# Recognition of a halobacterial tRNA deaminase by a nanobody

The surface covered by the nanobody in this study lay on tRNA(adenine(34)) deaminase from Halobacteria, where the ends of several helices met the loops that followed them. It presented a mixture of small residues, aliphatic side chains and acidic groups. All structures and effects described here came from computation, and none was measured in an experiment.

Target sequence: MGSRFLPRAVTDETRSGSDDGTDQETHLRRALDLAREAAANGNTPFGSLLVRDGEVIAESENTTRTEEDITAHPELKLARWAARELDDGDAAATTMYTSTEPCPMCAGAIAISGLGRVVYSVDGETASELAPGDDSTLTSDLLERVGEIEVVGPELEAEGKAVHRENWNDEES

Starting nanobody (VHH) sequence: QVQLVESGGALVQPGGSLRLSCAASGFTSPILIIRWYRQAPGKEREWVAGMRVILGSISYEDSVKGRFTISRDDARNTVYLQMNSLKPEDTAVYYCNVQSSGNYWGQGTQVTVSS

In silico complex, binder last:
């Protein structure tokens, strides 16, 4: 229970308590906190959450290294969770907040899940510049092409870049 | 080139039934999700029903469950919304929406439920 390998659904007893409506910055900062947790656990610095009606309903962090699974991105895991746990209408009304622009793999999963909106902090091109040798974060407009999912970002860019810099500079040392 | 054309909207008495059609043409990529939305005067557009084609699942907004049925006829490239036990609250313009290589909308068809 509480496994970081699977998305965590948020219940009344486990909610983060940040439900003051449309506060996009609060949710995005939570995604950045999850990214820092992933890095602290030895993974890469990526985190995401799902919000519907101002309430956080699921959270996830990168577990690609600890699971030895190249697909264990927080966005992919949450898209799979949404496909299983939400009907189409609930998915269409759900926003993903994520620390970095989804890669092409995750963008495809998001589109198939029916999630309606994505907000990200750091775009893929910037993340590639900060993260040596990781081209999987390259910028993609796939989300806007397939399904016309509403995409918002960059947001809180300075804070998002700091998370990347903290992680990648530490790895260089 | 991609076209979605709704039809079947009409004036109907409360308790009546109506079937909406959405004729689809020009799609060259797989259809991922098929949806019906509606918009009443002065209100925001709201989701009514959805079919996730890849997952094979169908879902409905709570107020229409048991009364409305979404379906598809692949041979005719047509999507349907069967509406039974209609109420005045169902009065709206109904829109067909298809998610594929883009997000496509029909022009809408008016449903009026009134005595």
């Amino acid at each position: 229970m509480g496994s970081r390998f699977l998305p965590r659904a948020v219940t009344d007893e486990t909610r983060s308590g940040s439900d003051d409506g449309t506060d996009q910055e609060t949710h995005l900062r939570r995604a950045l906190d999850l990214a820092r947790e992933a890095a602290a656990n030895g993974n890469t610095p990526f985190g995401s959450l799902l919000v519907r009606d101002g309430e956080v309903i699921a959270e996830s962090e990168n577990t690609t290294r600890t699971e030895e699974d190249i697909t264990a991105h927080p966005e992919l895991k949450l898209a799979r969770w949404a496909a299983r746990e939400l009907d189409d209408g609930d998915a269409a009304a759900t926003t993903m907040y994520t620390s970095t622009e989804p890669c092409p793999m995750c963008a495809g999963a998001i589109a198939i899940s029916g999630l309606g909106r994505v907000v990200y902090s750091v775009d893929g091109e910037t993340a590639s510049e900060l993260a040596p040798g990781d081209d999987s974060t390259l910028t993609s407009d796939l989300l806007e092409r397939v399904g016309e999912i509403e995409v918002v970002g960059p947001e809180l860019e300075a804070e998002g870049k700091a998370v990347h810099r903290e992680n990648w500079n530490d790895e260089e040392s | 080139q991609v076209q979605l054309v709704e039809s079947g909207g009409a004036l109907v008495q409360p308790g009546g039934s109506l079937r909406l059609s959405c004729a689809a043409s020009g799609f060259t990529s797989p259809i991922l999700i098929i949806r019906w939305y509606r918009q009443a005067p002065g209100k925001e557009r709201e989701w009514v029903a959805g079919m996730r084609v890849i997952l094979g699942s169908i879902s409905y907004e709570d107020s229409v469950k048991g009364r409305f049925t979404i379906s598809r006829d692949d041979a005719r490239n047509t999507v349907y919304l069967q509406m039974n036990s209609l109420k005045p609250e169902d009065t709206a313009v109904y829109y067909c929406n298809v998610q594929s290589s883009g997000n496509y909308w029909g022009q809408g068809t008016q449903v009026t439920v009134s005595s």

Residues were numbered sequentially along each chain, without an antibody numbering scheme. Each step introduced one or more substitutions into the parent sequence, meaning the best design up to that point. The starting nanobody could not be placed on the target with confidence, so it had no dependable contacts to compare against.

## 1. S59N

S59N, in the nanobody's CDR2, was predicted to be damaging. Asparagine replaced a short hydroxyl side chain with an amide able to both donate and accept hydrogen bonds. Neither version had a reliable position on the target, so no particular contact could account for the result. The parent sequence was kept.

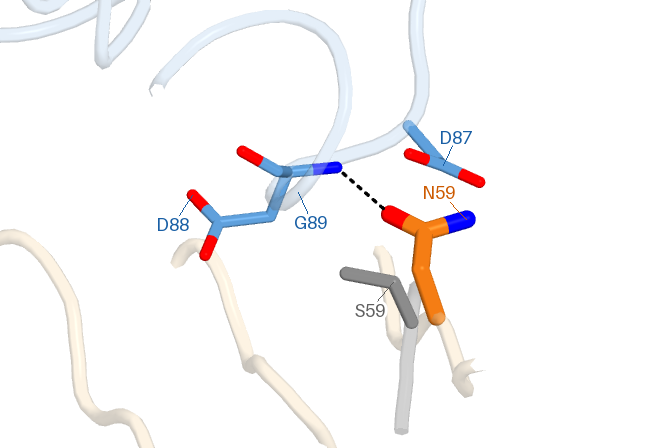
S59N is shown near target D87, D88 and G89, with the old side chain in gray, the new one in orange and the target's residues in blue. Here and below, any dashes link polar atoms that lie close in one sampled model; some don't hold up in repeat predictions, and the text doesn't count them.

## 2. S59L

Placing leucine at the same position, S59L, was also predicted to be damaging. The substitution exchanged hydrogen-bonding ability for a branched hydrocarbon. The binding mode remained uncertain, and serine stayed in place.

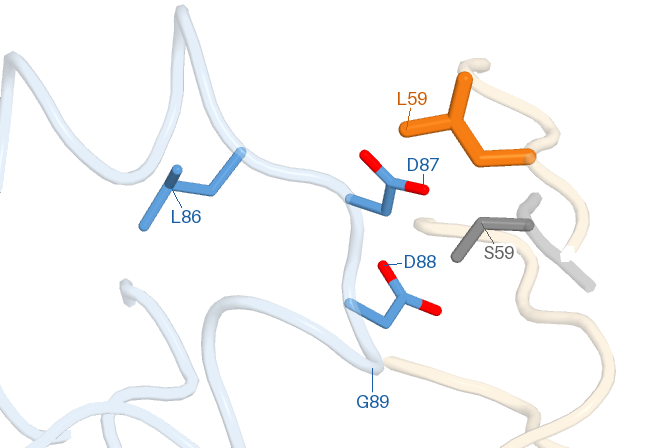
S59L is shown with target L86, D87, D88 and G89.

## 3. R35G

For R35G, in CDR1, the predicted effect was damaging. Glycine removed a long, positively charged side chain and gave the backbone more freedom. Either change could have mattered, but without a trustworthy complex they could not be told apart. The nanobody retained R35.

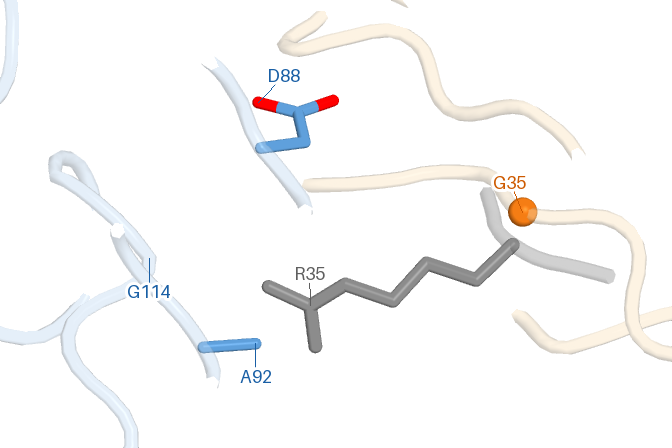
R35G is shown with target D88, A92 and G114.

## 4. G50M

The CDR2 substitution G50M was predicted to be damaging. Methionine added a flexible, nonpolar side chain where there had been none. The nanobody still lacked a well-defined site, and the substitution was dropped.

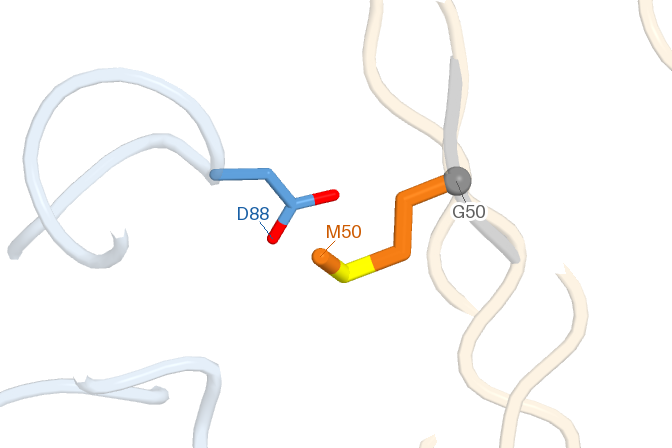
G50M is shown near target D88, with the old binder laid onto the new pose.

## 5. G50L

G50L likewise gave a damaging prediction and was discarded. With both leucine and methionine faring worse than glycine, position 50 may have had little room for a bulky group. That remained an inference, since neither variant supplied contacts dependable enough to test it.

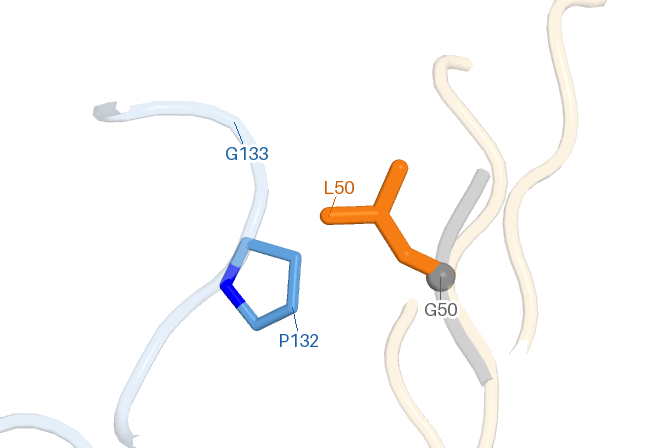
G50L is shown near target P132 and G133, with the old binder laid onto the new pose.

## 6. S59H/S100F

Together, S59H in CDR2 and S100F in CDR3 were predicted to be damaging. Each replaced a small serine with an aromatic ring, polar in histidine and nonpolar in phenylalanine. The placement of the nanobody stayed unresolved, and the loss could not be assigned to either substitution. Both serines were kept.

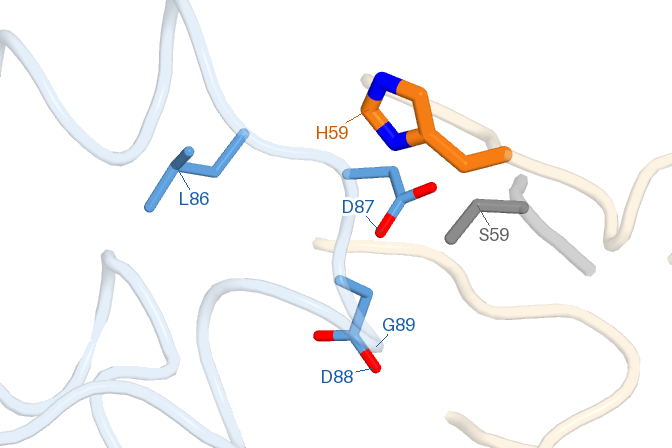
The S59H substitution is shown with target L86, D87, D88 and G89.

## 7. S59Y

S59Y was predicted to be damaging as well. Tyrosine, common in antibody binding sites, offered both a broad ring and a hydroxyl group. Here it produced no credible binding mode, and the parent sequence was unchanged.

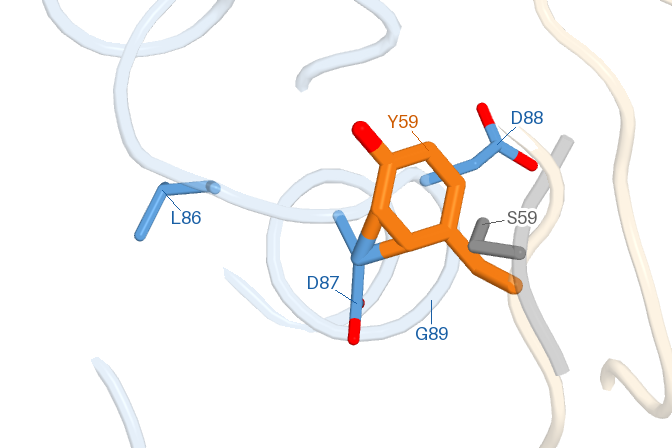
S59Y is shown with target L86, D87, D88 and G89.

## 8. S59W/N103G

The prediction for S59W/N103G was damaging. The pair put the largest aromatic side chain into CDR2 while removing an amide from CDR3. No reliable interface emerged to show which change was responsible, and neither was carried forward.

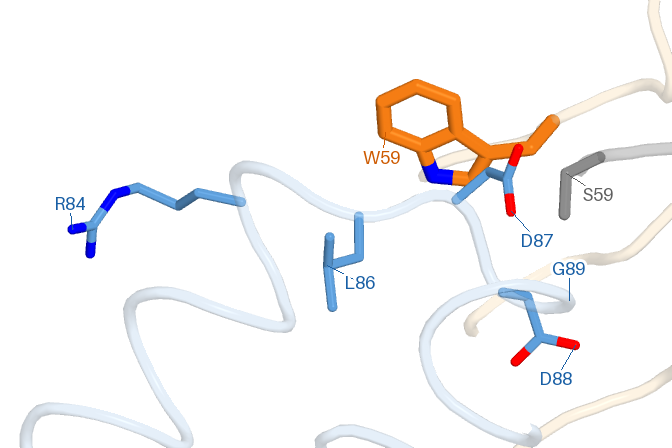
The S59W substitution is shown with target R84, L86, D87, D88 and G89.

## 9. I33R

I33R, in CDR1, was predicted to be damaging. It replaced a branched hydrophobic residue with a long cationic one. Although the target was rich in acidic residues, extra positive charge at this position did not settle the nanobody on a site. Isoleucine was retained.

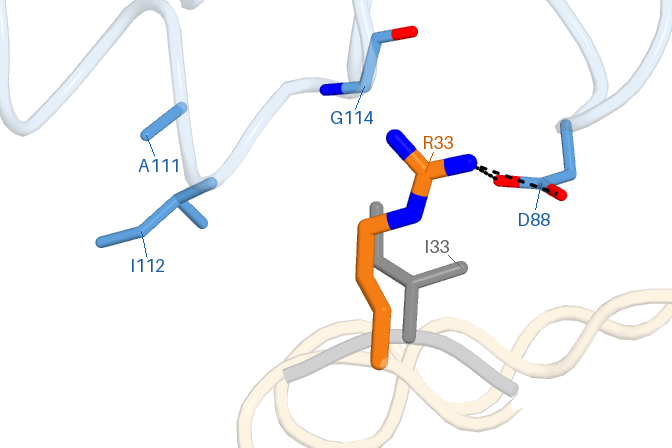
I33R is shown with target D88, A111, I112 and G114.

## 10. N97R

N97R, at the base of CDR3, was predicted to be advantageous. With asparagine there, the complex had been undefined. With arginine, it became clear enough to interpret: nanobody R97 lay against target E148 and formed a salt bridge with it.

Arginine has a longer reach than asparagine and carries a charge complementary to glutamate, so this pairing plausibly helped to locate the nanobody. The contrast with I33R suggested that the position of the added charge mattered. The N97R variant became the parent sequence.

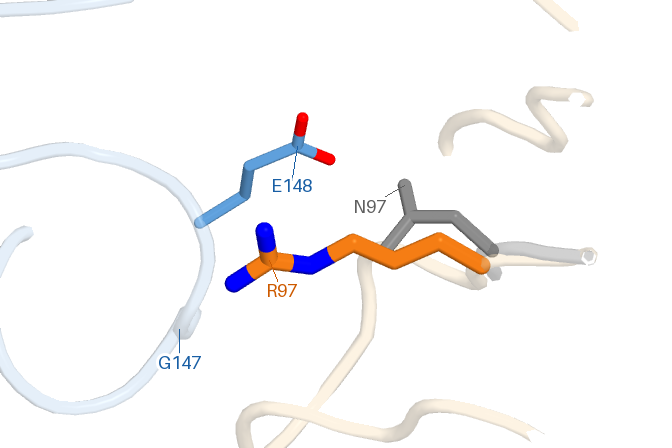
N97R is shown with target G147 and E148.

## 11. S59N

Introduced into the parent sequence that now carried R97, S59N was predicted to be strongly advantageous. Nanobody S59 had rested against target D87 and made a hydrogen bond to the backbone of D88. N59 preserved both interactions and extended its close contact to D88 itself. Nearby in CDR2, nanobody R52 gained a salt bridge with D88.

The somewhat larger amide probably fitted this polar loop more closely while keeping the hydrogen bond, and it may have helped R52 meet the carboxylate. The same substitution had been damaging in step 1, when the only difference was the absence of R97. Its value therefore depended on context, perhaps because a local refinement could pay off only once the nanobody had a defined orientation. N59 was carried forward.

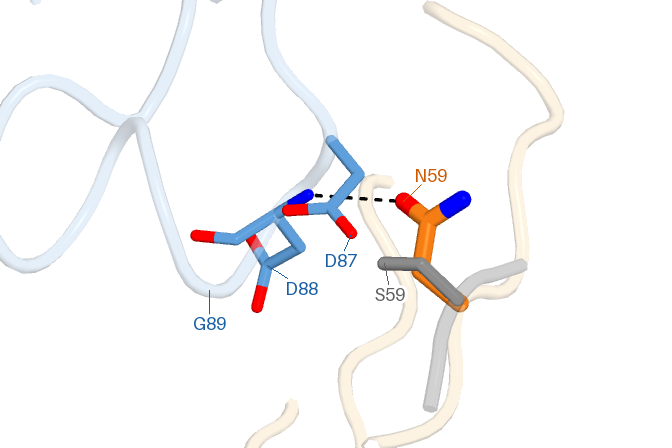
S59N is shown in the R97 background with target D87, D88 and G89.

## 12. Q99R/P100 region: Q99R/S100P

The CDR3 pair Q99R/S100P was predicted to be highly advantageous. Nanobody Q99 had contacted only target V146. R99 lay along A111, G114, V146, E148 and I149, formed a salt bridge with E148, and donated hydrogen bonds to the backbones of A111, L115 and E148. Next to it, S100 had merely grazed V146 and G147, whereas P100 sat against V146.

The rest of the loop also engaged. Nanobody S101 gained a main-chain hydrogen bond with the main chain of target V146, and N103 gained a hydrogen bond to the backbone of E148. In exchange, nanobody L55 lost contact with target I112, and R97 gave up its salt bridge to E148 while remaining beside it.

Arginine suited this site because its guanidinium group could serve several backbone carbonyls and a carboxylate, while its aliphatic stem covered nonpolar surface. Proline offered a nonpolar ring to V146 and may have stiffened the loop. Their separate shares of the gain were not established, and both entered the parent sequence.

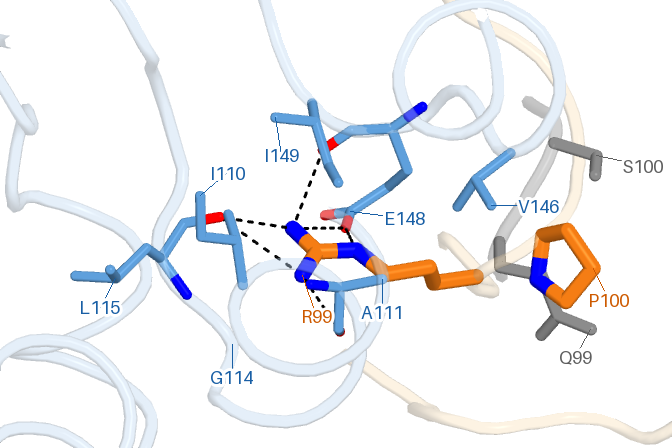
Q99R/S100P is shown with target I110, A111, G114, L115, V146, E148 and I149.

## 13. R99F

A severely damaging effect was predicted for R99F. Phenylalanine touched target G147 and E148, but it lost the arginine's salt bridge, its backbone hydrogen bonds and its contacts with A111, G114, V146 and I149. The disturbance spread through CDR3: nanobody R97 no longer lay against E148, and G102 and N103 lost their hydrogen bonds to that residue's backbone.

An aromatic ring supplied bulk without charge or hydrogen-bond donors. Since P100 was still present, the result indicated that proline could not sustain the interface with phenylalanine beside it, and that R99 probably anchored the surrounding loop. The arginine was kept.

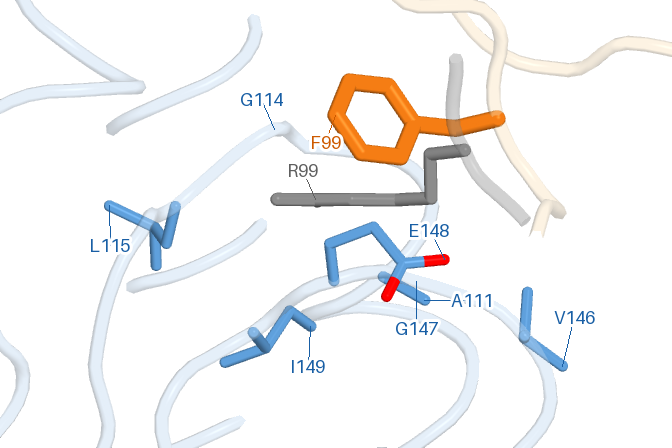
R99F is shown with target A111, G114, L115, V146, G147, E148 and I149.

## 14. N103V

N103V, further along CDR3, was predicted to be tolerated, with essentially no change. Nanobody N103 had contacted target G147 and hydrogen-bonded to the backbones of E148 and I149. Valine only brushed G147 and E148, and the main-chain bond between nanobody G102 and target E148 also disappeared.

These losses did not show in the outcome. One possible reason was that hydrogen bonds at the rim of an interface compete with water and add little net stability. With nothing gained, the parent sequence stood.

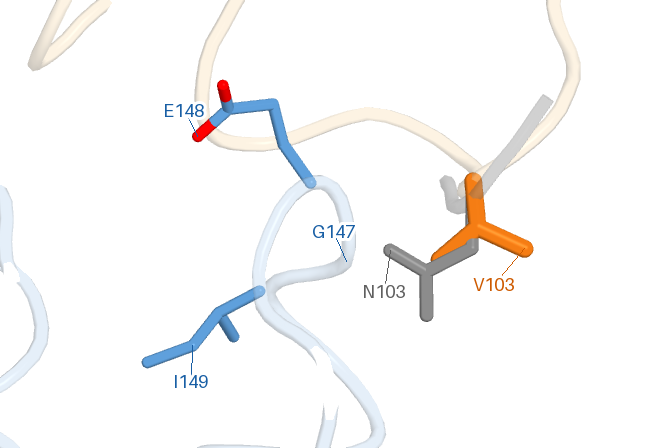
N103V is shown with target G147, E148 and I149.

## 15. S101D

The prediction for S101D was neutral: the substitution was tolerated. Like serine, aspartate at this CDR3 position made a main-chain hydrogen bond to target V146, an interaction that needed no particular side chain. D101 added a hydrogen bond to the backbone of E148, while nanobody G102 lost its own. The exchange may have balanced out, and the new negative charge carried no evident net penalty. S101 was retained.

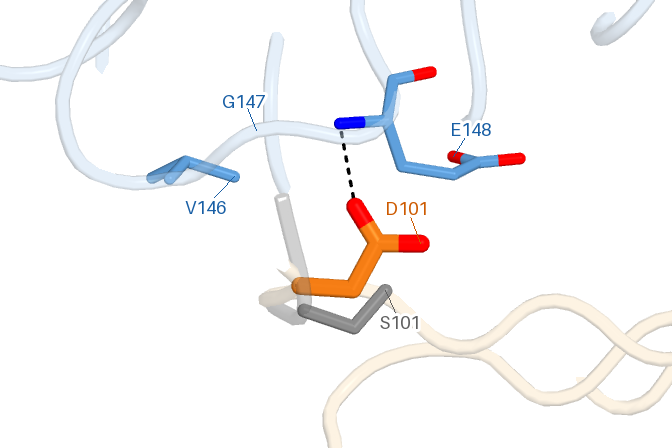
S101D is shown with target V146, G147 and E148.

## 16. N103P

N103P was predicted to be tolerated, leaving the design about level with the parent sequence. Proline made only glancing contact with target G147 and lacked the asparagine's hydrogen bonds to E148 and I149. Nanobody R99 also lost its bond to the E148 backbone but kept its salt bridge. Together with N103V, this suggested that position 103 was permissive despite the contacts asparagine made. The substitution was not adopted.

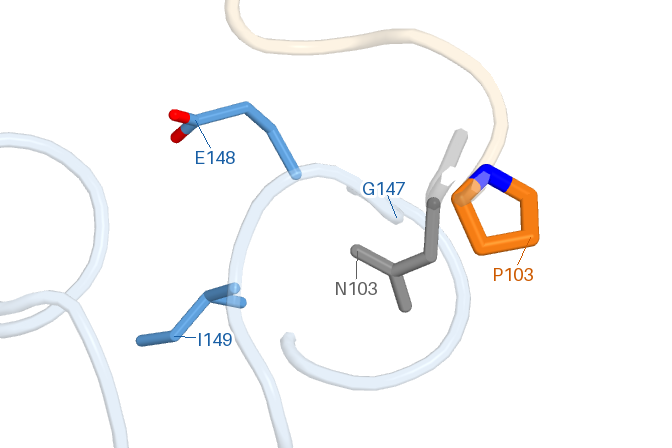
N103P is shown with target G147, E148 and I149.

## 17. R52L

In CDR2, R52L was predicted to be very damaging. Nanobody R52 had lain against target D88, formed a salt bridge with it and hydrogen-bonded to the backbones of L86 and S113. With leucine in its place, the nanobody as a whole could no longer be positioned reliably.

The arginine had spanned two separate segments of the target. Leucine was shorter and could neither pair with a carboxylate nor donate side-chain hydrogen bonds, which probably explained the size of the loss. R52 was kept.

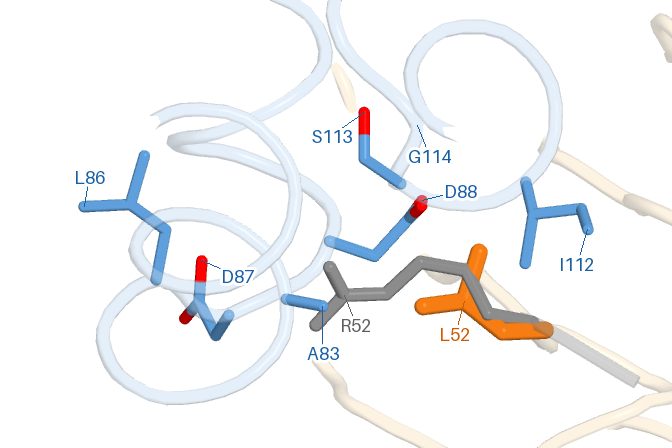
R52L is shown with target A83, L86, D87, D88, I112, S113 and G114, with the variant laid onto the earlier design's pose.

## The resulting design

The best design was the one reached in step 12, carrying S59N/N97R/Q99R/S100P. It was predicted to be greatly improved over the starting nanobody, and its interface was modelled with confidence.

Final sequence: QVQLVESGGALVQPGGSLRLSCAASGFTSPILIIRWYRQAPGKEREWVAGMRVILGSINYEDSVKGRFTISRDDARNTVYLQMNSLKPEDTAVYYCRVRPSGNYWGQGTQVTVSS

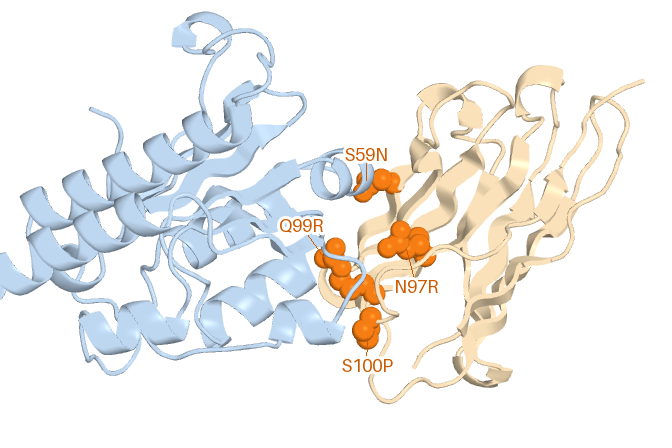
The whole final complex is shown with the target in pale blue, the binder in pale orange and the side chains that differ from the start as orange spheres.

## What the predictions favored on this surface

The predictions favored arginines directed at two acidic target residues, D88 and E148, and at the backbone carbonyls around them. Nanobody R52 served D88 and R99 served E148, and a hydrophobic replacement at either position was very costly. R97, whose arrival first defined the complex, remained against E148. R35 formed salt bridges with both acids in the final model, although its removal was tested only before a reliable interface existed.

Around these anchors, the favored residues were asparagine at position 59, beside target D87 and D88, and proline at position 100, against V146, though proline was never tested alone. Framework W47 contacted and hydrogen-bonded to target D88, while nanobody I54 and L55 covered target I112 and A83; none of these was varied. Positions 101 and 103 accepted different side chains without gain or loss.

The clearest thing to avoid was trading the charge and hydrogen bonds of R52 or R99 for nonpolar bulk. Large residues at positions 50 and 59 and arginine at position 33 were also disfavored, but only in the poorly placed starting nanobody. As S59N showed, such a verdict could reverse once the rest of the interface was in place.